# Editing an antibody Fv against Protein L

Our target was Protein L from Rhizobiaceae, possibly a single domain of it. The site consisted mostly of loops, with a little adjoining strand.

Target sequence: MAQFKNLEHLVQAGAPAFDKDWMPGQKVPNAGIYRCRTCGDEIVVHKAAAIPQIHHEHTVLGPVVWKLLVFAQKHPSRP

Starting Fv: VH: EVQLVESGGGLVQPGGSLRLSCAASGFTTSNGYFHWVRKAPGKGLEWVARIDLSTGRTRYADSVKGRFTISADTSKNTAYLQMNSLRAEDTAVYYCSRNFLESRKLKNYWGQGTLVTVSS VL: DIQMTQSPSSLSASVGDRVTITCRASQDIYYMLAWYQEKPGKAPKLLIYSADLLQSGVPSRFSGSRSGTDFTLTISSLQPEDFATYYCQQDNSKGSTFGQGTKVEIK

Every structure and binding outcome here came from computation rather than measurement. Numbering runs sequentially along each chain, not by an antibody scheme.

In the starting model, our first lead, the light chain lay against target Arg35 and Arg37 through Gly40. Both chains met the target loop carrying Thr59, Val60 and Leu61, while heavy-chain arginines paired with target Glu57.

## Heavy-chain R104V and light-chain L53G

We began with R104V/L53G, whose predicted binding was on par with the start. In heavy-chain CDR3, valine rested against target Met23 as arginine had, suggesting that this contact needed no charge. Light-chain glycine gave up only glancing contacts with target Arg37 and Pro63. The lead stayed unchanged.

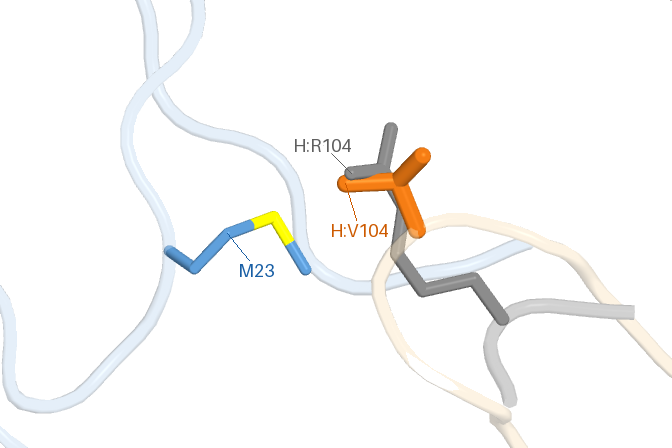
Heavy-chain R104V beside target Met23, with the old side chain gray, the new one orange and target residues blue. Throughout, dashed lines are the polar contacts of just the one model drawn; the text follows the consensus of the predictions, so the two can differ.

## Light-chain Y30G/Y31L

Taking on Y30G/Y31L brought a predicted loss of binding, and the edits were dropped. In light-chain CDR1, Tyr30 had covered target Arg35 and Arg37 through Gly40, while Tyr31 met Arg37 and shared a backbone hydrogen bond with Thr38. The variant could not be placed reliably, perhaps because so much aromatic surface was gone.

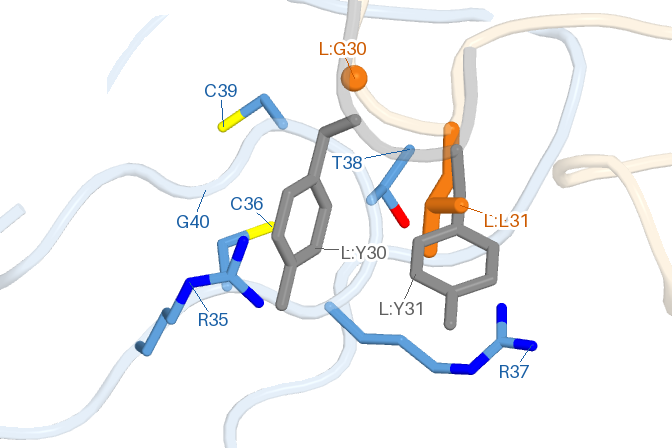
Light-chain Y30G/Y31L with target Arg35 through Gly40.

## Heavy-chain R50H and light-chain Y49V

Variant R50H/Y49V behaved in the model like the current lead, which remained in place. Heavy-chain histidine lost the salt bridge to target Glu57, possibly cushioned by the neighboring arginines. In the light-chain framework, valine kept tyrosine's contact with target Leu61 and added Gly62.

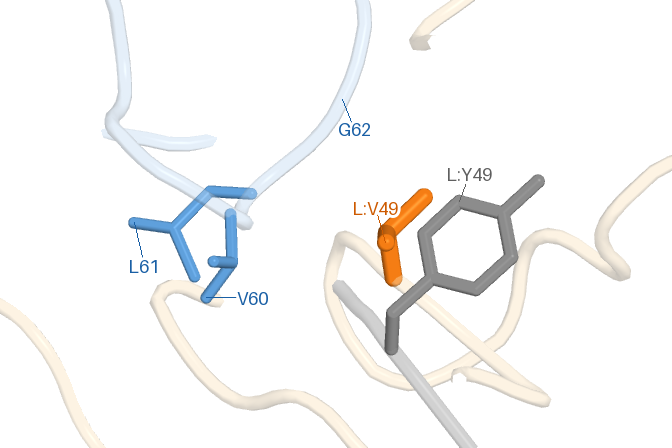
Light-chain Y49V with target Val60, Leu61 and Gly62.

## Light-chain L33F/Q90L

With L33F/Q90L made, predicted recognition continued unaltered. Both light-chain positions only grazed target Leu61, before and after. Other binder residues gained packing on target Val60 and Leu61 without evident benefit, and neither edit was kept.

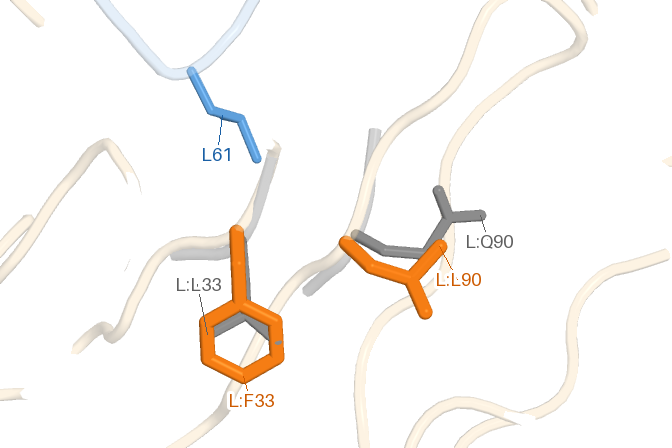
Light-chain L33F/Q90L near target Leu61.

## Light-chain L33T/Y49A

Computed affinity following L33T/Y49A turned out about the same, so the lead stood. Light-chain Thr33 remained marginal, and Ala49 still reached target Leu61. Apparently that framework contact did not require a ring.

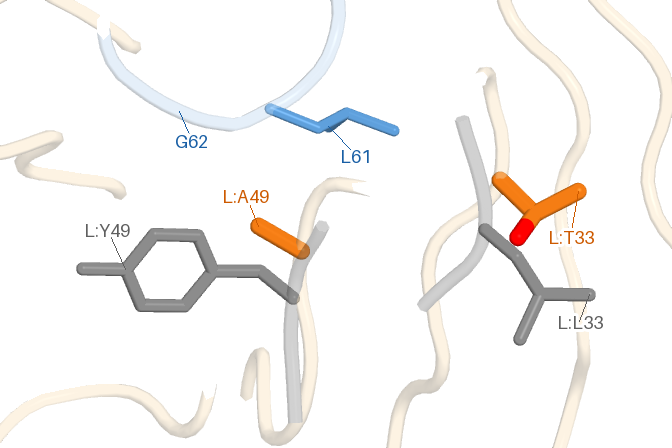
Light-chain L33T/Y49A with target Leu61 and Gly62.

## Heavy-chain G32F/Y33H

Predicted binding with G32F/Y33H improved, making this the current lead. In heavy-chain CDR1, histidine retained tyrosine's contact with target Val60 but released Thr59, and position 32 made no lasting contact either way. Elsewhere, heavy-chain Leu106 gained target Leu61, while light-chain Tyr30 kept only target Cys39 and Gly40. These shifts did not clearly explain the gain.

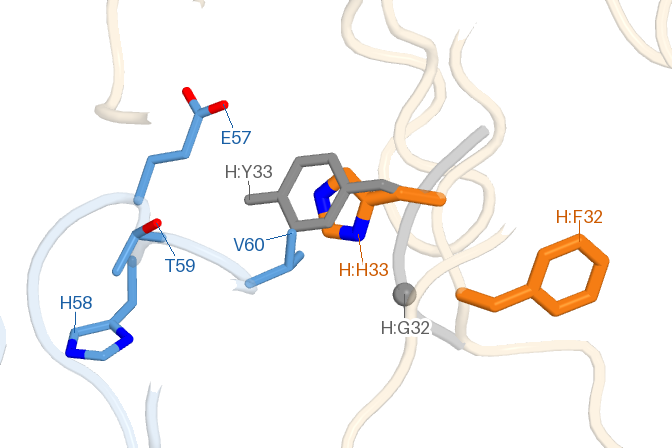
Heavy-chain G32F/Y33H with target Glu57 through Val60.

## Light-chain Y30G/M32K

Next came Y30G/M32K, whose predicted binding was far weaker than the current lead's. Light-chain Tyr30 had lain on target Cys39 and Gly40, and Met32 on target Thr38, Cys39 and Thr59. No dependable arrangement emerged, and the variant was discarded. Losing the ring was a plausible cause, though the pair did not isolate it.

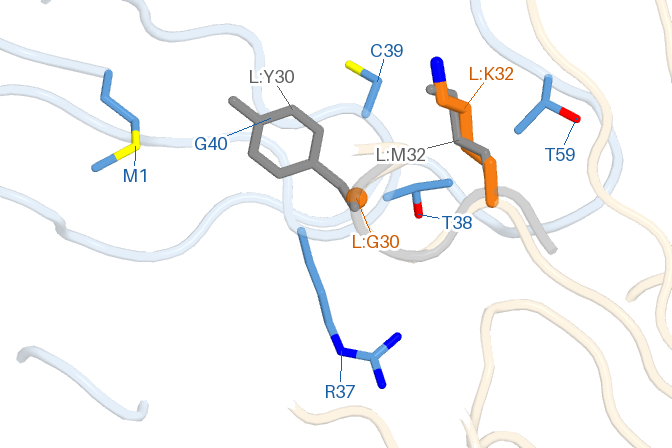
Light-chain Y30G/M32K with target Arg37 through Gly40 and Thr59.

## Heavy-chain H33Y and light-chain Y30G

Introducing H33Y/Y30G resulted in a large predicted loss of binding, and the lead stood. The heavy-chain edit restored tyrosine beside target Val60, while the light-chain edit removed the ring covering target Cys39 and Gly40. As in the earlier variants with this glycine, the model found no convincing placement.

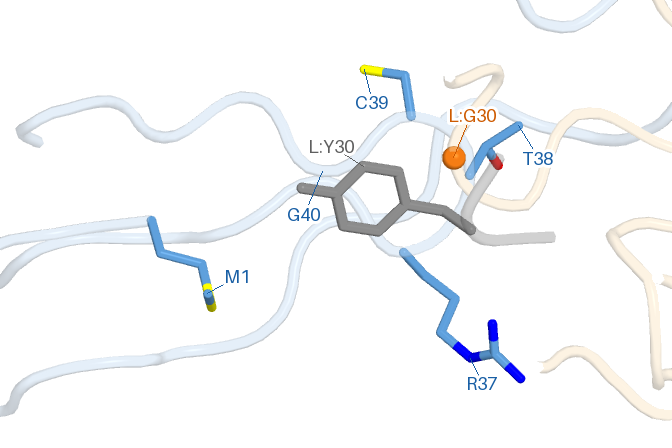
Light-chain Y30G with target Met1 and Arg37 through Gly40.

## Heavy-chain N99Y and light-chain Y30F

Variant N99Y/Y30F behaved as an improved binder in the model and became the current lead. In heavy-chain CDR3, asparagine had met target Val60, whereas tyrosine reached Leu61 too. Light-chain phenylalanine held target Cys39 and Gly40 and regained Arg35. Either edit could have helped by laying a broad face against nonpolar atoms.

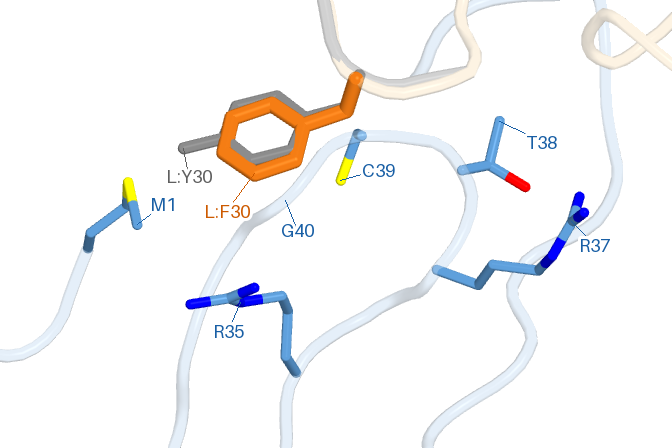
Light-chain Y30F with target Arg35, Cys39 and Gly40.

## Heavy-chain L106W and light-chain Y49F

Once L106W/Y49F was made, predicted recognition deteriorated, and the pair was set aside. Both original residues had pressed against target Leu61. Heavy-chain tryptophan instead met target Val60, Gly62 and Pro63, and light-chain phenylalanine moved to Pro63. Heavy-chain Leu101 and Arg104 lost contacts, suggesting that the added bulk displaced its neighbors.

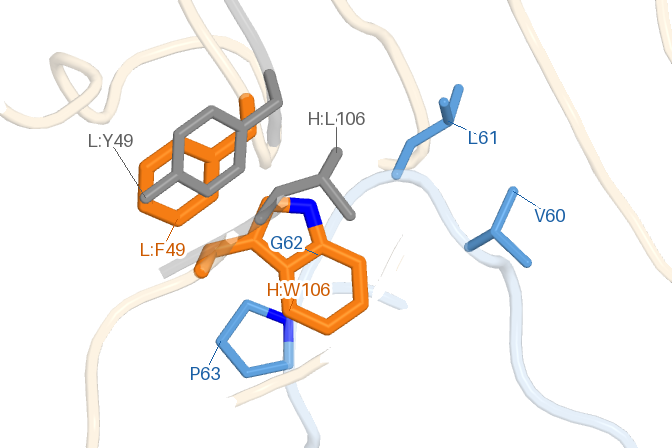
Heavy-chain L106W and light-chain Y49F with target Val60 through Pro63.

## Heavy-chain L106F and light-chain I29L

Computed affinity following L106F/I29L turned out far lower, and neither edit was kept. Heavy-chain phenylalanine extended leucine's contact with target Leu61 to Val60 and Gly62, but heavy-chain Leu101 again lost Gly62. Light-chain position 29 still only brushed target Thr38. Crowding was possible, although the contacts did not explain so large a drop.

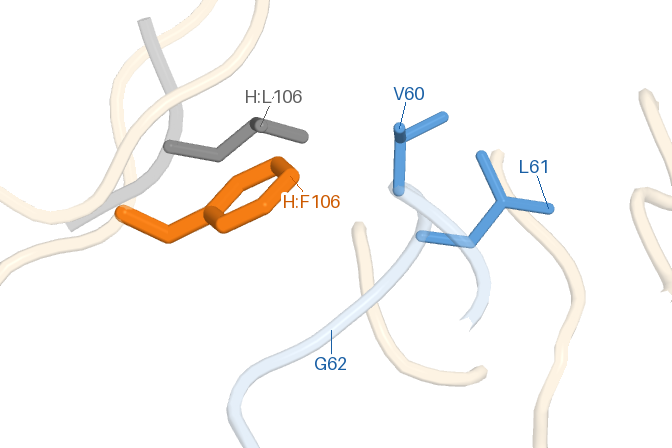
Heavy-chain L106F with target Val60, Leu61 and Gly62.

## Heavy-chain F32G and light-chain F30G

Predicted binding with F32G/F30G worsened sharply, leaving the lead in place. Light-chain glycine surrendered target Arg35, Cys39 and Gly40 and merely skimmed Thr38. Heavy-chain position 32 remained without stable contact. The missing light-chain ring was the likelier cause, though an indirect heavy-chain effect could not be excluded.

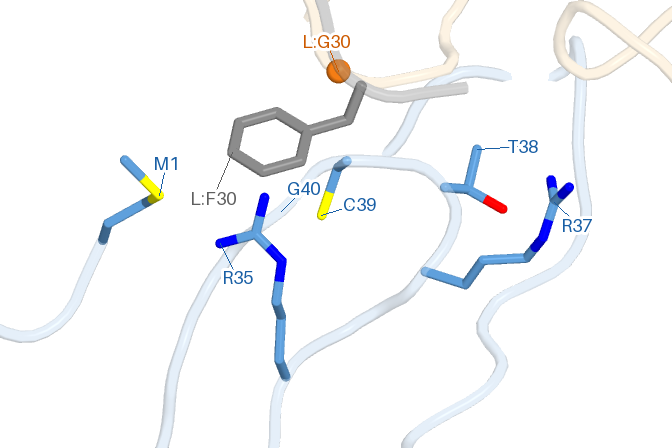
Light-chain F30G with target Arg35 and Arg37 through Gly40.

## Heavy-chain H33Y and light-chain S50F

For H33Y/S50F, modelled binding was far weaker than the current lead's, and the variant was dropped. Heavy-chain His33 had touched target Val60, and light-chain Ser50 had bonded backbone to backbone with target Leu61. No reliable pose resulted; perhaps so close an approach left no room for phenylalanine.

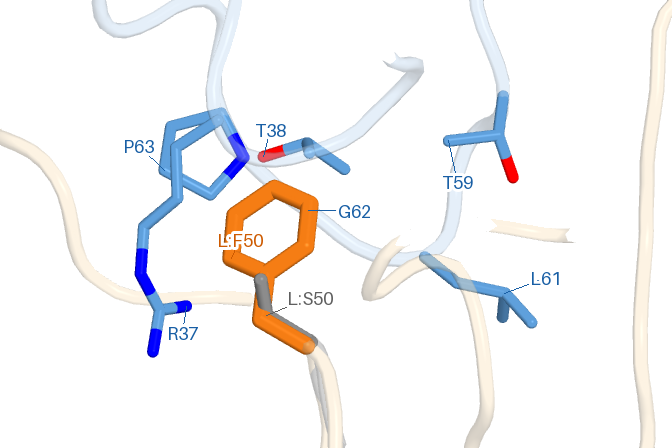
Light-chain S50F laid onto the earlier design's pose, with target Arg37, Thr38 and Leu61.

## Light-chain L33V/D52E

Taking on L33V/D52E produced a predicted loss of binding, so the lead stood. Light-chain glutamate preserved aspartate's salt bridge to target Arg37, and position 33 stayed at the fringe of target Leu61. The contacts left this loss unexplained.

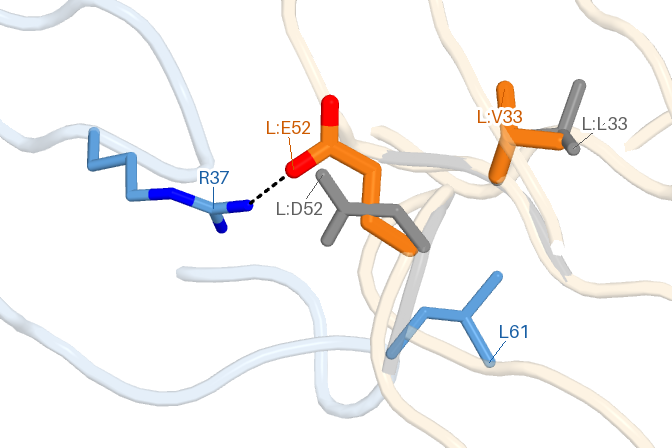
Light-chain L33V/D52E with target Arg37 and Leu61.

## Heavy-chain L101Y and light-chain D28W

Variant L101Y/D28W emerged as a better predicted binder and became the current lead. Heavy-chain tyrosine kept leucine's packing on target Gly62 and Pro63, added Val60, and hydrogen-bonded to the backbones of Val60 and Gly62. Light-chain tryptophan settled against target Met1, which aspartate had scarcely reached. Both the polar bonds and the added nonpolar contact could have contributed.

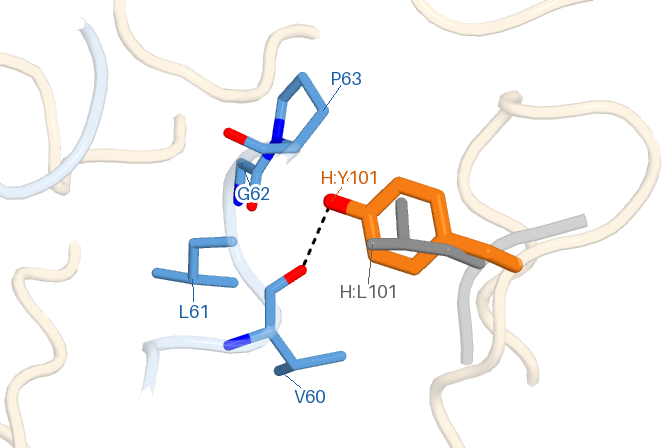
Heavy-chain L101Y with target Val60 through Pro63.

## Light-chain Y31F/M32K

With Y31F/M32K made, predicted recognition was essentially unaltered, and the lead stayed. Light-chain phenylalanine preserved the packing on target Arg37 and Thr38 and the backbone bond to Thr38, which needed no hydroxyl. Lysine matched methionine's contacts with target Thr38, Cys39 and Thr59, presumably through its long hydrocarbon stem.

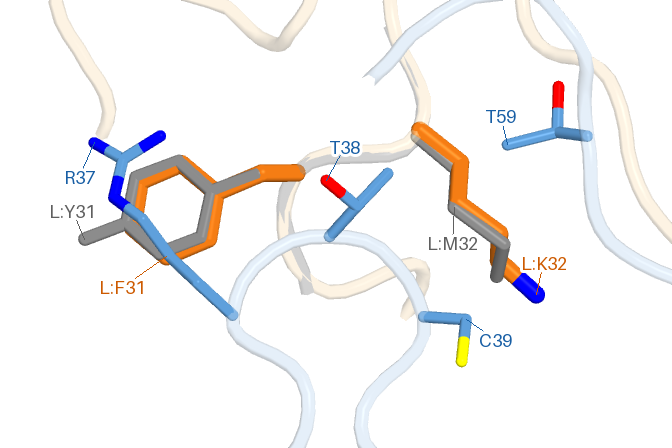
Light-chain Y31F/M32K with target Arg37, Thr38, Cys39 and Thr59.

## Heavy-chain H35Y and light-chain M32K

Computed affinity following H35Y/M32K turned out about unchanged, and neither edit was retained. Heavy-chain Tyr35 leaned on target Val60, which histidine had only grazed, but heavy-chain Tyr99 lost target Leu61, possibly an even trade. Light-chain lysine again kept methionine's contacts.

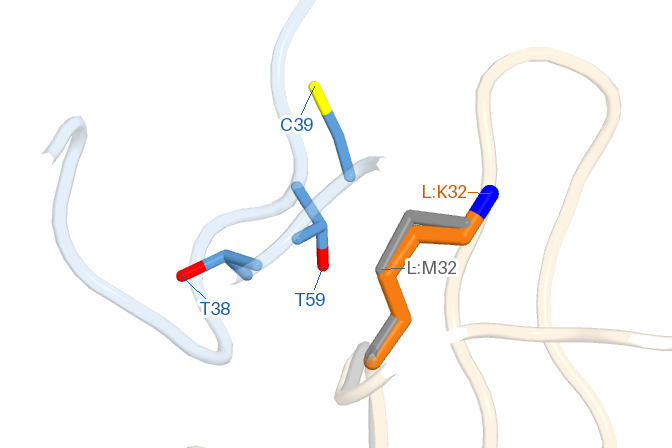
Light-chain M32K with target Thr38, Cys39 and Thr59.

## Heavy-chain G32F/Y33H/N99Y/L101Y and light-chain D28W/Y30F

These accumulated edits made the best design overall. Its predicted binding was far better than the start's, with moderate confidence in the modelled interface.

Final Fv: VH: EVQLVESGGGLVQPGGSLRLSCAASGFTTSNFHFHWVRKAPGKGLEWVARIDLSTGRTRYADSVKGRFTISADTSKNTAYLQMNSLRAEDTAVYYCSRYFYESRKLKNYWGQGTLVTVSS VL: DIQMTQSPSSLSASVGDRVTITCRASQWIFYMLAWYQEKPGKAPKLLIYSADLLQSGVPSRFSGSRSGTDFTLTISSLQPEDFATYYCQQDNSKGSTFGQGTKVEIK

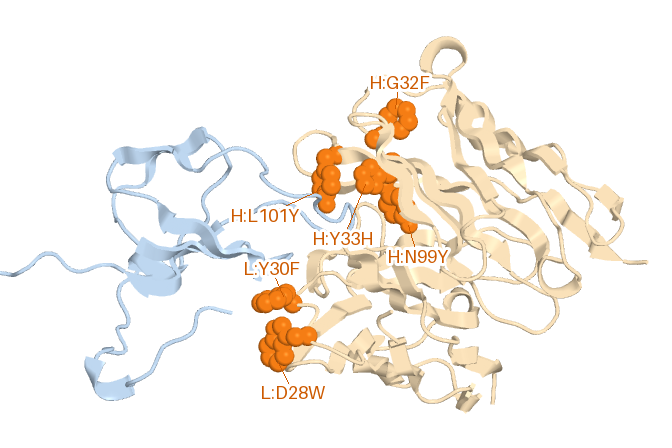
The final complex, with the target pale blue, the binder pale orange and side chains differing from the start as orange spheres.

So what did this target want? The predictions favored aromatic cover on two patches. Heavy-chain Tyr99 and Tyr101 lay along target Val60 through Pro63, with Tyr101 also bonding to the backbone. Light-chain Phe30 covered target Arg35, Cys39 and Gly40, and joined light-chain Trp28 on target Met1. Heavy-chain Phe32 with His33 was also favored, for less evident reasons. Every gain came from a pair, so no single edit earned the credit.

Around these, the favored design kept backbone bonds from light-chain Tyr31 and Ser50, light-chain Asp91 against target Thr59, and complementary charges: light-chain Asp52 for target Arg37, and heavy-chain arginines for target Glu57. Light-chain position 31 accepted phenylalanine, 32 accepted lysine, and 49 accepted smaller side chains.

The predictions argued most consistently against glycine at light-chain position 30. More tentatively, they favored keeping light-chain Ser50 small, leaving light-chain Asp52 short, and avoiding aromatic bulk at heavy-chain position 106, where extra contacts accompanied weaker predicted binding.